Side-chain substitutions in a minibinder against human centromere protein M

Target, centromere protein M: MSVLRPLDKLPGLNTATILLVGTEDALLQQLADSMLKEDCASELKVHLAKSLPLPSSVNRPRIDLIVFVVNLHSKYSLQNTEESLRHVDASFFLGKVCFLATGAGRESHCSIHRHTVVKLAHTYQSPLLYCDLEVEGFRATMAQRLVRVLQICAGHVPGVSALNLLSLLRSSEGPSLEDL

Starting minibinder: GEVDPNSNDPEIQNVYLGVVILLKKFGNIPEGSEEELTYVWPAINSPDHYLEIILRREGDKNIYTVKYYDLDTDELLGTYKVVFEGDEITISKQ

The predicted pose of the binder on its target:
């Protein structure tokens, strides 16, 4: 039994676009490079921004997923994310936003308590992932996971969508594996 | 001990729901992978709680360790192991 995929509004129907937001320019670029190396059916597009809103001169395509990269060793990184979140349309918080905390490795002291980032993610009803992005192996694995999440957000995974999952969870009925 | 996946306990409901969401988003971890994924998720219909879910692959099974926390105090309220074998789910409180 084949599953019909939803049609894209524009030419390039298999495009999946992620926006990575954060102050760690090198880590963002390395993560983007790792994602673009993934062998997948979707045409991946990765945009990088230090903060939001995007400059008005940017010709902005449809964005399917926003990932906020927060460095736990940088209060500036957290403040930048908090300010940028004010410029995100509410519809993104229905499963099209993810927080990615980095710097939680072996360093004995982070500038930011992990619980502060947990509260931030909870406020925006969005998942939080941890990854030491400076470690190539961890970064490559996270890149694979983000490509999969991106494809779900772009509607490229049959029977799974970010909105559908959130709708089921909000209905107070437990999902069945068959419905998902 | 083993708990009923269909419990009316909001904590158990969230353990079940959190694992289902994670499973749908990530599917199976690749064969032979020894990686772990740590995933933090807000508790559904419980604004005072959150979950930390640690997923790893063991053979052909996804193993989920779920920790349930009070958001304000960061107190650990419960730890659970969740295993899927086909359509069969087992939830065990640690």
């Amino acid at each position: 039994m084949s599953v019909l995929r939803p049609l894209d509004k524009l030419p390039g129907l298999n495009t999946a676009t992620i926006l990575l937001v954060g102050t760690e320019d090198a880590l963002l670029q390395q993560l983007a490079d790792s994602m673009l190396k993934e062998d997948c059916a979707s045409e991946l597009k990765v945009h990088l921004a230090k903060s939001l809103p995007l400059p008005s001169s940017v010709n902005r395509p449809r964005i399917d997923l926003i990932v906020f990269v927060v460095n736990l060793h940088s209060k500036y990184s957290l403040q930048n994310t908090e300010e940028s979140l004010r410029h995100v349309d509410a519809s993104f918080f229905l499963g099209k936003v993810c927080f990615l905390a980095t710097g939680a490795g072996r360093e004995s002291h982070c500038s930011i308590h992990r619980h502060t980032v947990v509260k931030l993610a909870h406020t925006y009803q969005s998942p939080l992932l941890y990854c030491d992005l400076e470690v190539e192996g961890f970064r490559a694995t996270m890149a694979q996971r983000l490509v999969r999440v991106l494809q779900i957000c772009a509607g490229h995974v049959p029977g799974v969508s970010a909105l559908n999952l959130l709708s089921l969870l909000r209905s107070s009925e437990g999902p069945s594996l068959e419905d998902l | 001990g083993e708990v009923d996946p269909n419990s009316n306990d909001p904590e158990i409901q969230n353990v079940y729901l959190g694992v289902v969401i994670l499973l749908k988003k990530f599917g199976n971890i690749p064969e032979g992978s020894e990686e772990e994924l740590t995933y933090v998720w807000p508790a559904i219909n419980s604004p005072d709680h959150y979950l930390e879910i640690i997923l790893r692959r063991e053979g052909d099974k996804n193993i989920y360790t779920v920790k349930y926390y009070d958001l304000d105090t960061d107190e650990l309220l419960g730890t659970y192991k969740v295993v899927f074998e086909g359509d069969e789910i087992t939830i065990s409180k640690q």

The site centred on a target strand, L128 to Y130, which paired with the binder's first strand. Around it lay a helical stretch from R114 to H122, another bearing F138, T141, R145, R148 and V149, and the C-terminal region from L165 to L180. Residues numbered above 94 here are the target's; all others are the binder's. Structures and outcomes alike came from prediction, not from measurement.

1. The first trial changed K to L at position 24, G to L at 27, E to L at 35 and L to V at 76. K24 had hydrogen-bonded to L180, G27 had grazed R148, and E35 had engaged T141 and R145; L76 had no steady contact. The variant was predicted to bind far more weakly and was dropped. No reliable pose emerged to explain why.

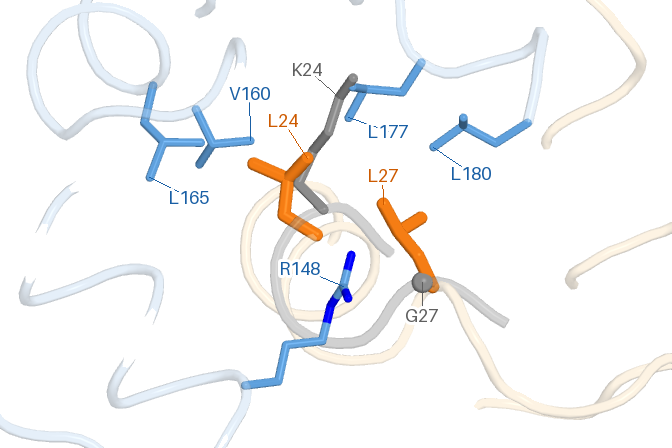
K to L at 24 and G to L at 27, with old side chains gray, new ones orange, and target residues, including R148 and L180, blue. In every panel, a dashed line is a polar contact in that particular model; the discussion ignores those that don't recur across predictions.

2. K to Y at position 24, L to E at 37 and I to V at 44 altered residues touching L180, R145 and L169, respectively. This design underperformed greatly in silico. Y24 reached R148, V160 and L165, E37 formed a salt bridge with R145, and V44 retained L169. Lost contacts from E35 to T141 and Y39 to P127 may have outweighed these gains.

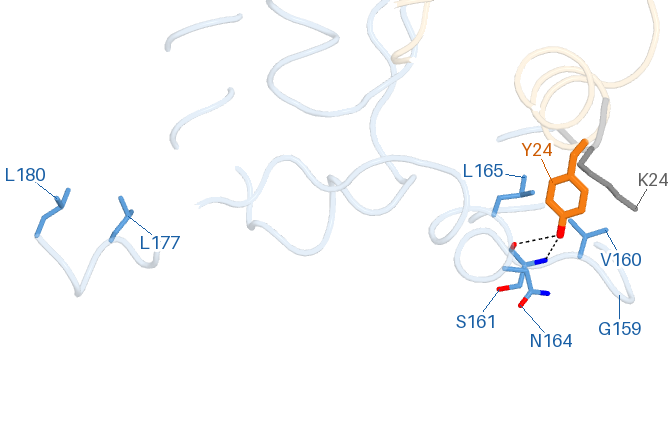
K to Y at 24, with target V160, S161, L165 and L180.

3. Again from the start, L became I at position 17, K became L at 24, E became L at 35 and I became P at 44. L17 and I44 had shared L169, K24 had touched L180, and E35 had paired with R145. A much weaker binder was expected. The pose shifted and the first strand lost packing on V118, L129 and R145, a plausible cause.

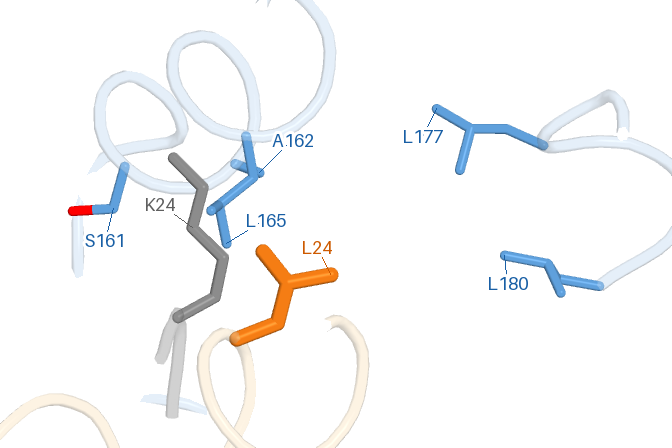
K to L at 24, with target A162, L165 and L180.

4. K to L at position 24 was combined with N to P at 28, I to L at 29 and L to E at 55. Only K24, against L180, had made substantial contact. The variant slightly outperformed the start in silico and became the parent sequence. L24 packed against L165 and L180, while R145 met the P28 backbone, the L29 side chain and the E55 carboxylate. Complementing both the arginine's charge and its aliphatic stem probably helped.

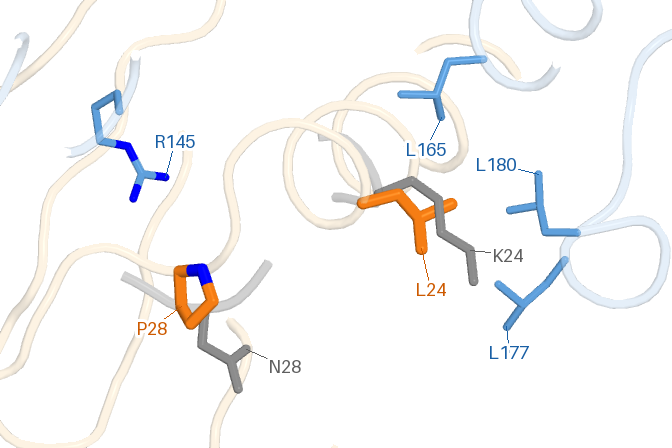
K to L at 24 and N to P at 28, with target R145, L165 and L180.

5. The substitutions were L to K at position 24, K to I at 25, L to M at 37 and I to P at 44. L24 and K25 had shared L165, L37 had touched T141, M142 and R145, and I44 had met L169. Predicted binding was essentially unchanged, and the parent sequence stayed. I25 took over the backbone hydrogen bond to R148 from position 24, suggesting an even exchange.

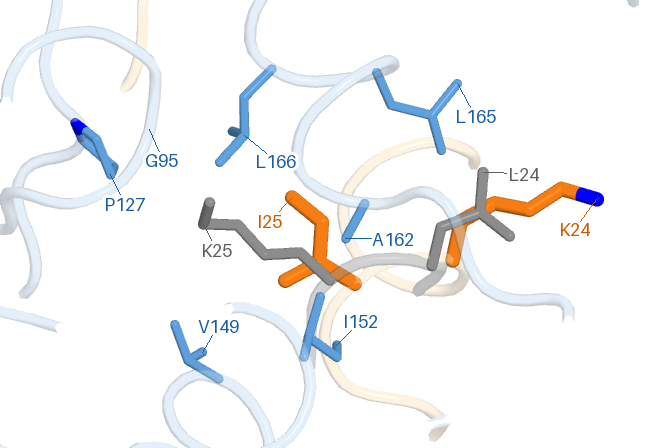
K to I at 25 and L to K at 24, with target A162, L165 and L166.

6. V became S at position 19, G became L at 27 and E became L at 35. V19 had no steady partner, the G27 backbone had bonded to R145, and E35 had rested on G137 and F138. The design was predicted to bind more tightly and was carried forward. L27 added packing on R148 and L35 lay against F138 and T141, so nonpolar loop residues seemed to suit this helix. Both had appeared in trial 1, suggesting that sequence context mattered.

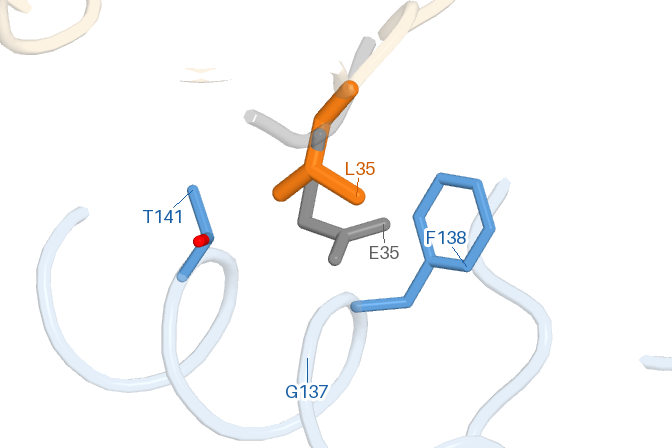
E to L at 35, with target G137, F138 and T141.

7. This trial changed F to K at position 26 and L to W at 29. F26, ending the binder's helix, had nestled against L129, R145 and V149, and L29 had also touched R145. The variant underperformed in silico. In a shifted pose, K26 only brushed R148 and W29 found no steady partner. A charged residue probably suited the largely nonpolar patch poorly, although W29 may have contributed.

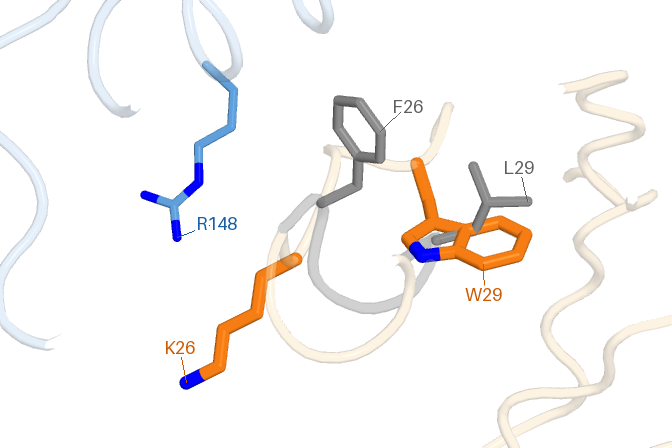
F to K at 26 and L to W at 29, with target R148 and the old binder overlaid on the new pose.

8. L to I at position 17 and L to M at 37 replaced one leucine touching P175 and another touching F138 and R145. The design performed comparably in silico and was not retained. I17 made only glancing contacts, while M37 lay on F138 and T141. These conservative substitutions apparently preserved enough packing.

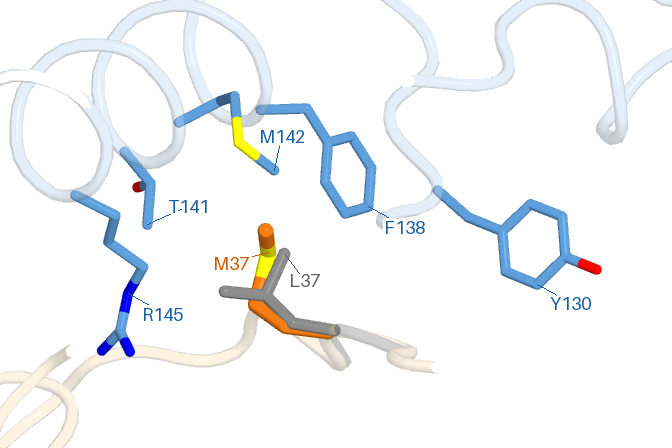
L to M at 37, with target F138, T141 and R145.

9. F became L at position 26, E became T at 36 and L became I at 71. F26 had covered L129, R145 and V149, E36 had grazed F138, and L71 had contacted H115, K119 and H122. Weaker binding was predicted. T36 and I71 preserved their predecessors' contacts, but L26 scarcely reached its patch, making the smaller side chain there the likeliest cause.

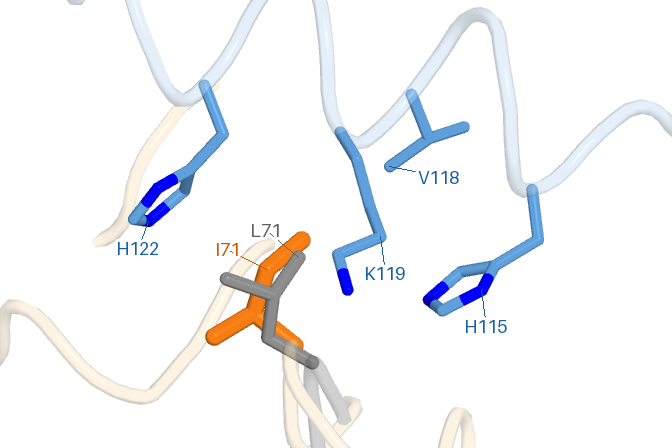
L to I at 71, with target H115, V118, K119 and H122.

10. L to K at position 17 and W to L at 41 altered a helix residue touching P175 and a strand residue touching P127 and L169. The variant was expected to be a slightly stronger binder and became the parent sequence. K17 hydrogen-bonded to the S171 backbone, and L41 kept P127. Lysine may suit that target loop's exposed carbonyls, though neither substitution was tested alone.

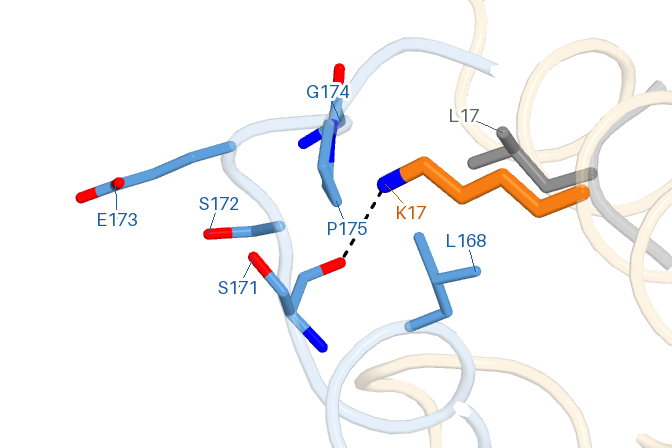
L to K at 17, with target S171 and P175.

11. Next came F to I at position 26, on the L129, R145 and V149 patch, and N to Q at 45, which had skimmed L169. Predicted binding was far weaker. Q45 bonded to the backbone of S171 and S172, but I26 retained only R145. Branched isoleucine probably could not span the surface that the ring had covered.

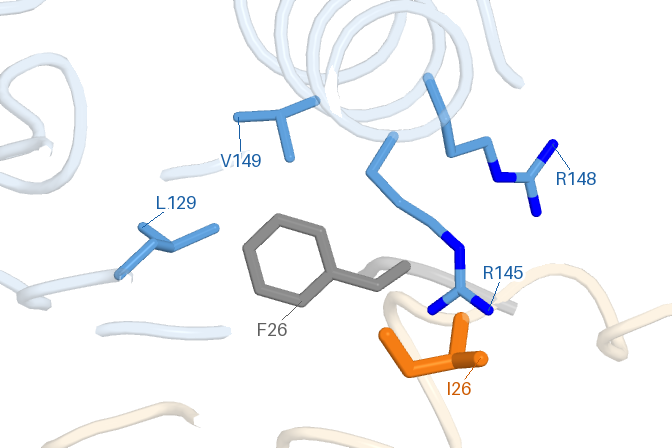
F to I at 26, with target L129, R145 and V149.

12. K became S at position 17, F became D at 26 and E became W at 55. K17 had bonded to S171, F26 had filled its patch, and E55 had paired with R145. The design underperformed severely in silico. It could not be placed reliably, so blaming the lost ring or salt bridge remained conjecture.

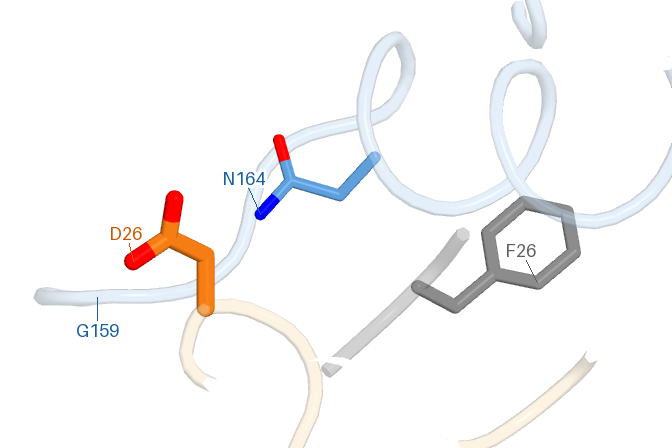
F to D at 26, with target G159 and N164 and the old binder overlaid on the new pose.

13. This trial changed K to L at position 25, F to M at 26, E to F at 36 and P to N at 42. K25 had touched L165, F26 its usual patch, and P42 both H122 and Q125; E36 had brushed F138. A far weaker binder was expected. The modelled pose was too uncertain to indicate a cause.

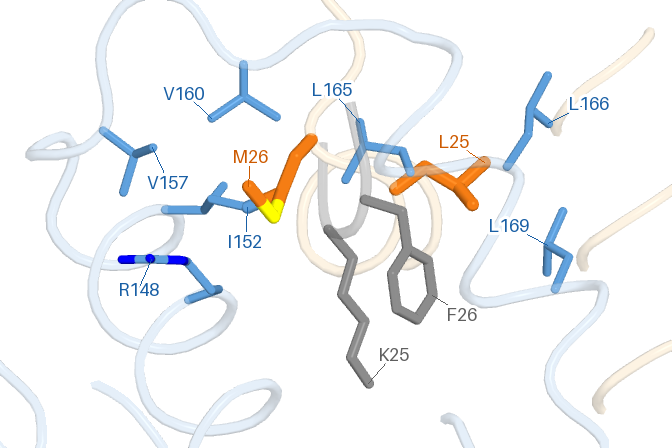
F to M at 26 and K to L at 25, with target R148, I152 and L165 and the old binder overlaid on the new pose.

14. Y to E at position 39 and I to P at 44 replaced residues resting on L129 and L169. Predicted binding hardly moved, and neither substitution was kept. E39 retained L129 and formed a salt bridge with R145, perhaps offsetting the loss of L169 packing at position 44.

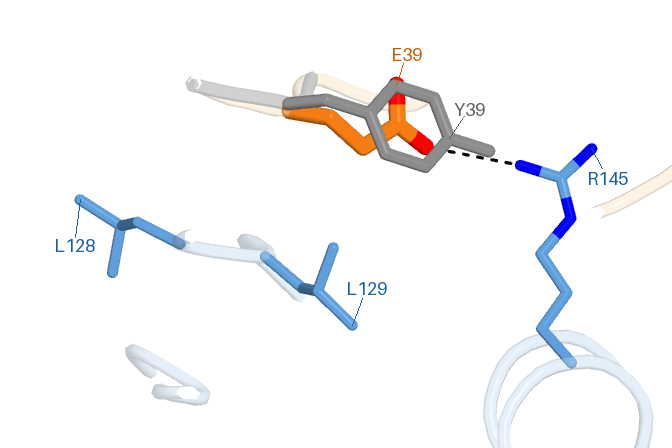
Y to E at 39, with target L128, L129 and R145.

15. I became W at position 21, T became Y at 38 and I became L at 44. Both isoleucines had contacted L169, and T38 had paired with Y130. The variant was predicted to bind more weakly. Y38 kept that backbone pairing and reached R106, but the pose shifted, with W21 and L44 meeting L177 and L180. The bulky tryptophan may have displaced the binder's helix.

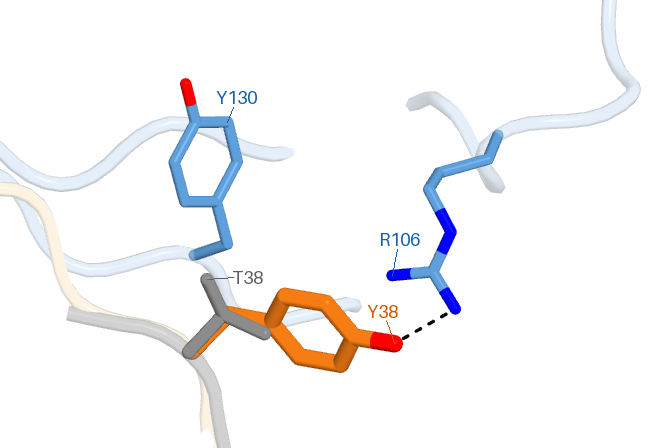
T to Y at 38, with target R106 and Y130.

16. The substitutions were I to Y at position 21, L to Q at 24, P to S at 47 and D to Y at 74. I21 had touched L169, L24 had engaged R148 and L180, P47 had grazed H122, and D74 had formed a salt bridge with R114. The design underperformed by a wide margin in silico. The binder shifted, Y21 and Q24 lacked steady partners, and both the salt bridge and the original F26 packing disappeared. Any of these losses could have contributed.

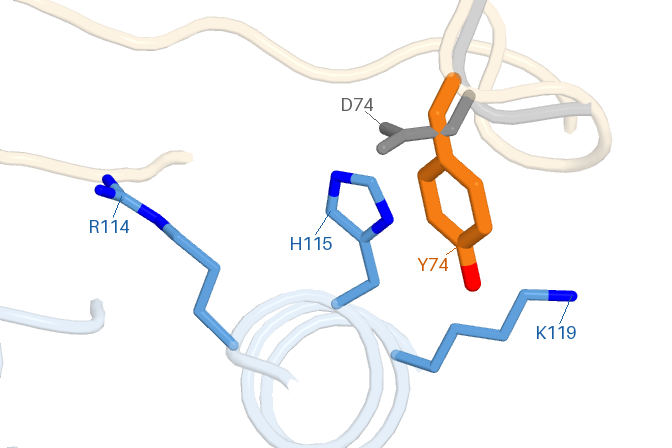
D to Y at 74, with target R114, H115 and K119.

17. K became I at position 25, F became L at 26, N became G at 45 and S became G at 46. K25 had touched L165 and F26 its patch, while N45 and S46 had skimmed L169 and H122. Much weaker binding was predicted. I25 gained V160, but L26 again made only marginal contact, a likely cost that flexible glycines may have compounded.

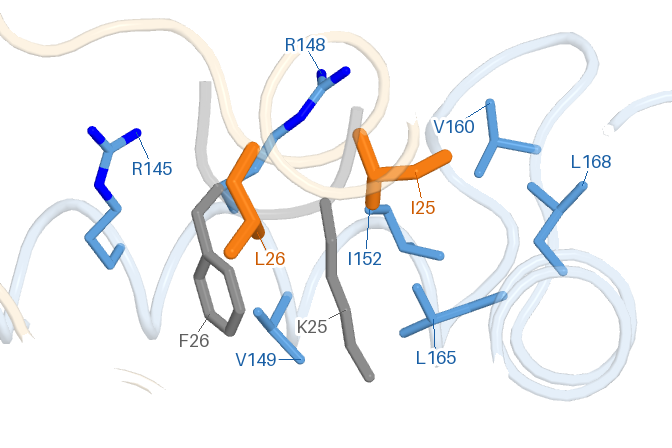
K to I at 25 and F to L at 26, with target R145, R148, V149 and L165.

The best design came from trial 10, included the substitutions of trials 4 and 6, and was predicted to bind far more tightly than the start.

Final sequence: GEVDPNSNDPEIQNVYKGSVILLLKFLPLPEGSELELTYVLPAINSPDHYLEIIERREGDKNIYTVKYYDLDTDELLGTYKVVFEGDEITISKQ

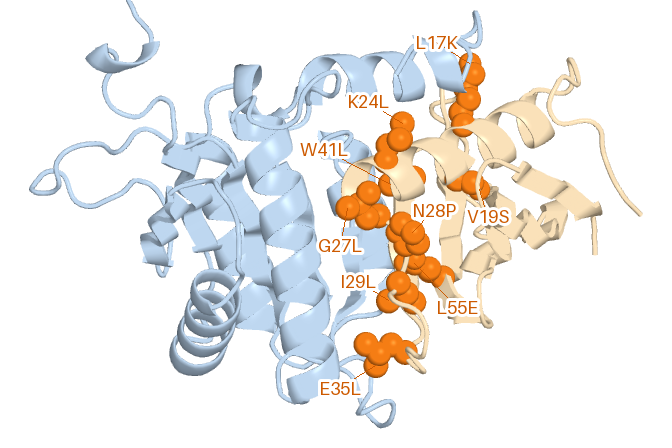
The final complex, with the target pale blue, the binder pale orange and side chains differing from the start as orange spheres.

The predictions favored a binder strand paired through T38 and V40 with target Y130 and L128, and a phenylalanine at position 26 covering L129, R145 and V149. Leucines at 27, 29, 35 and 37 suited the helix from F138 to R148, while aliphatic residues at 21, 24 and 44 met L169 and L180, and P42 and L71 rested on H122. Acidic residues complemented the arginines, E55 at R145 and E52 and D74 at R114, and K17 supplied a hydrogen bond to S171. The predictions disfavored every variant that replaced F26 or put a large aromatic at 21, although these substitutions always came with others. They also gave little reward for new peripheral contacts when the central packing was lost.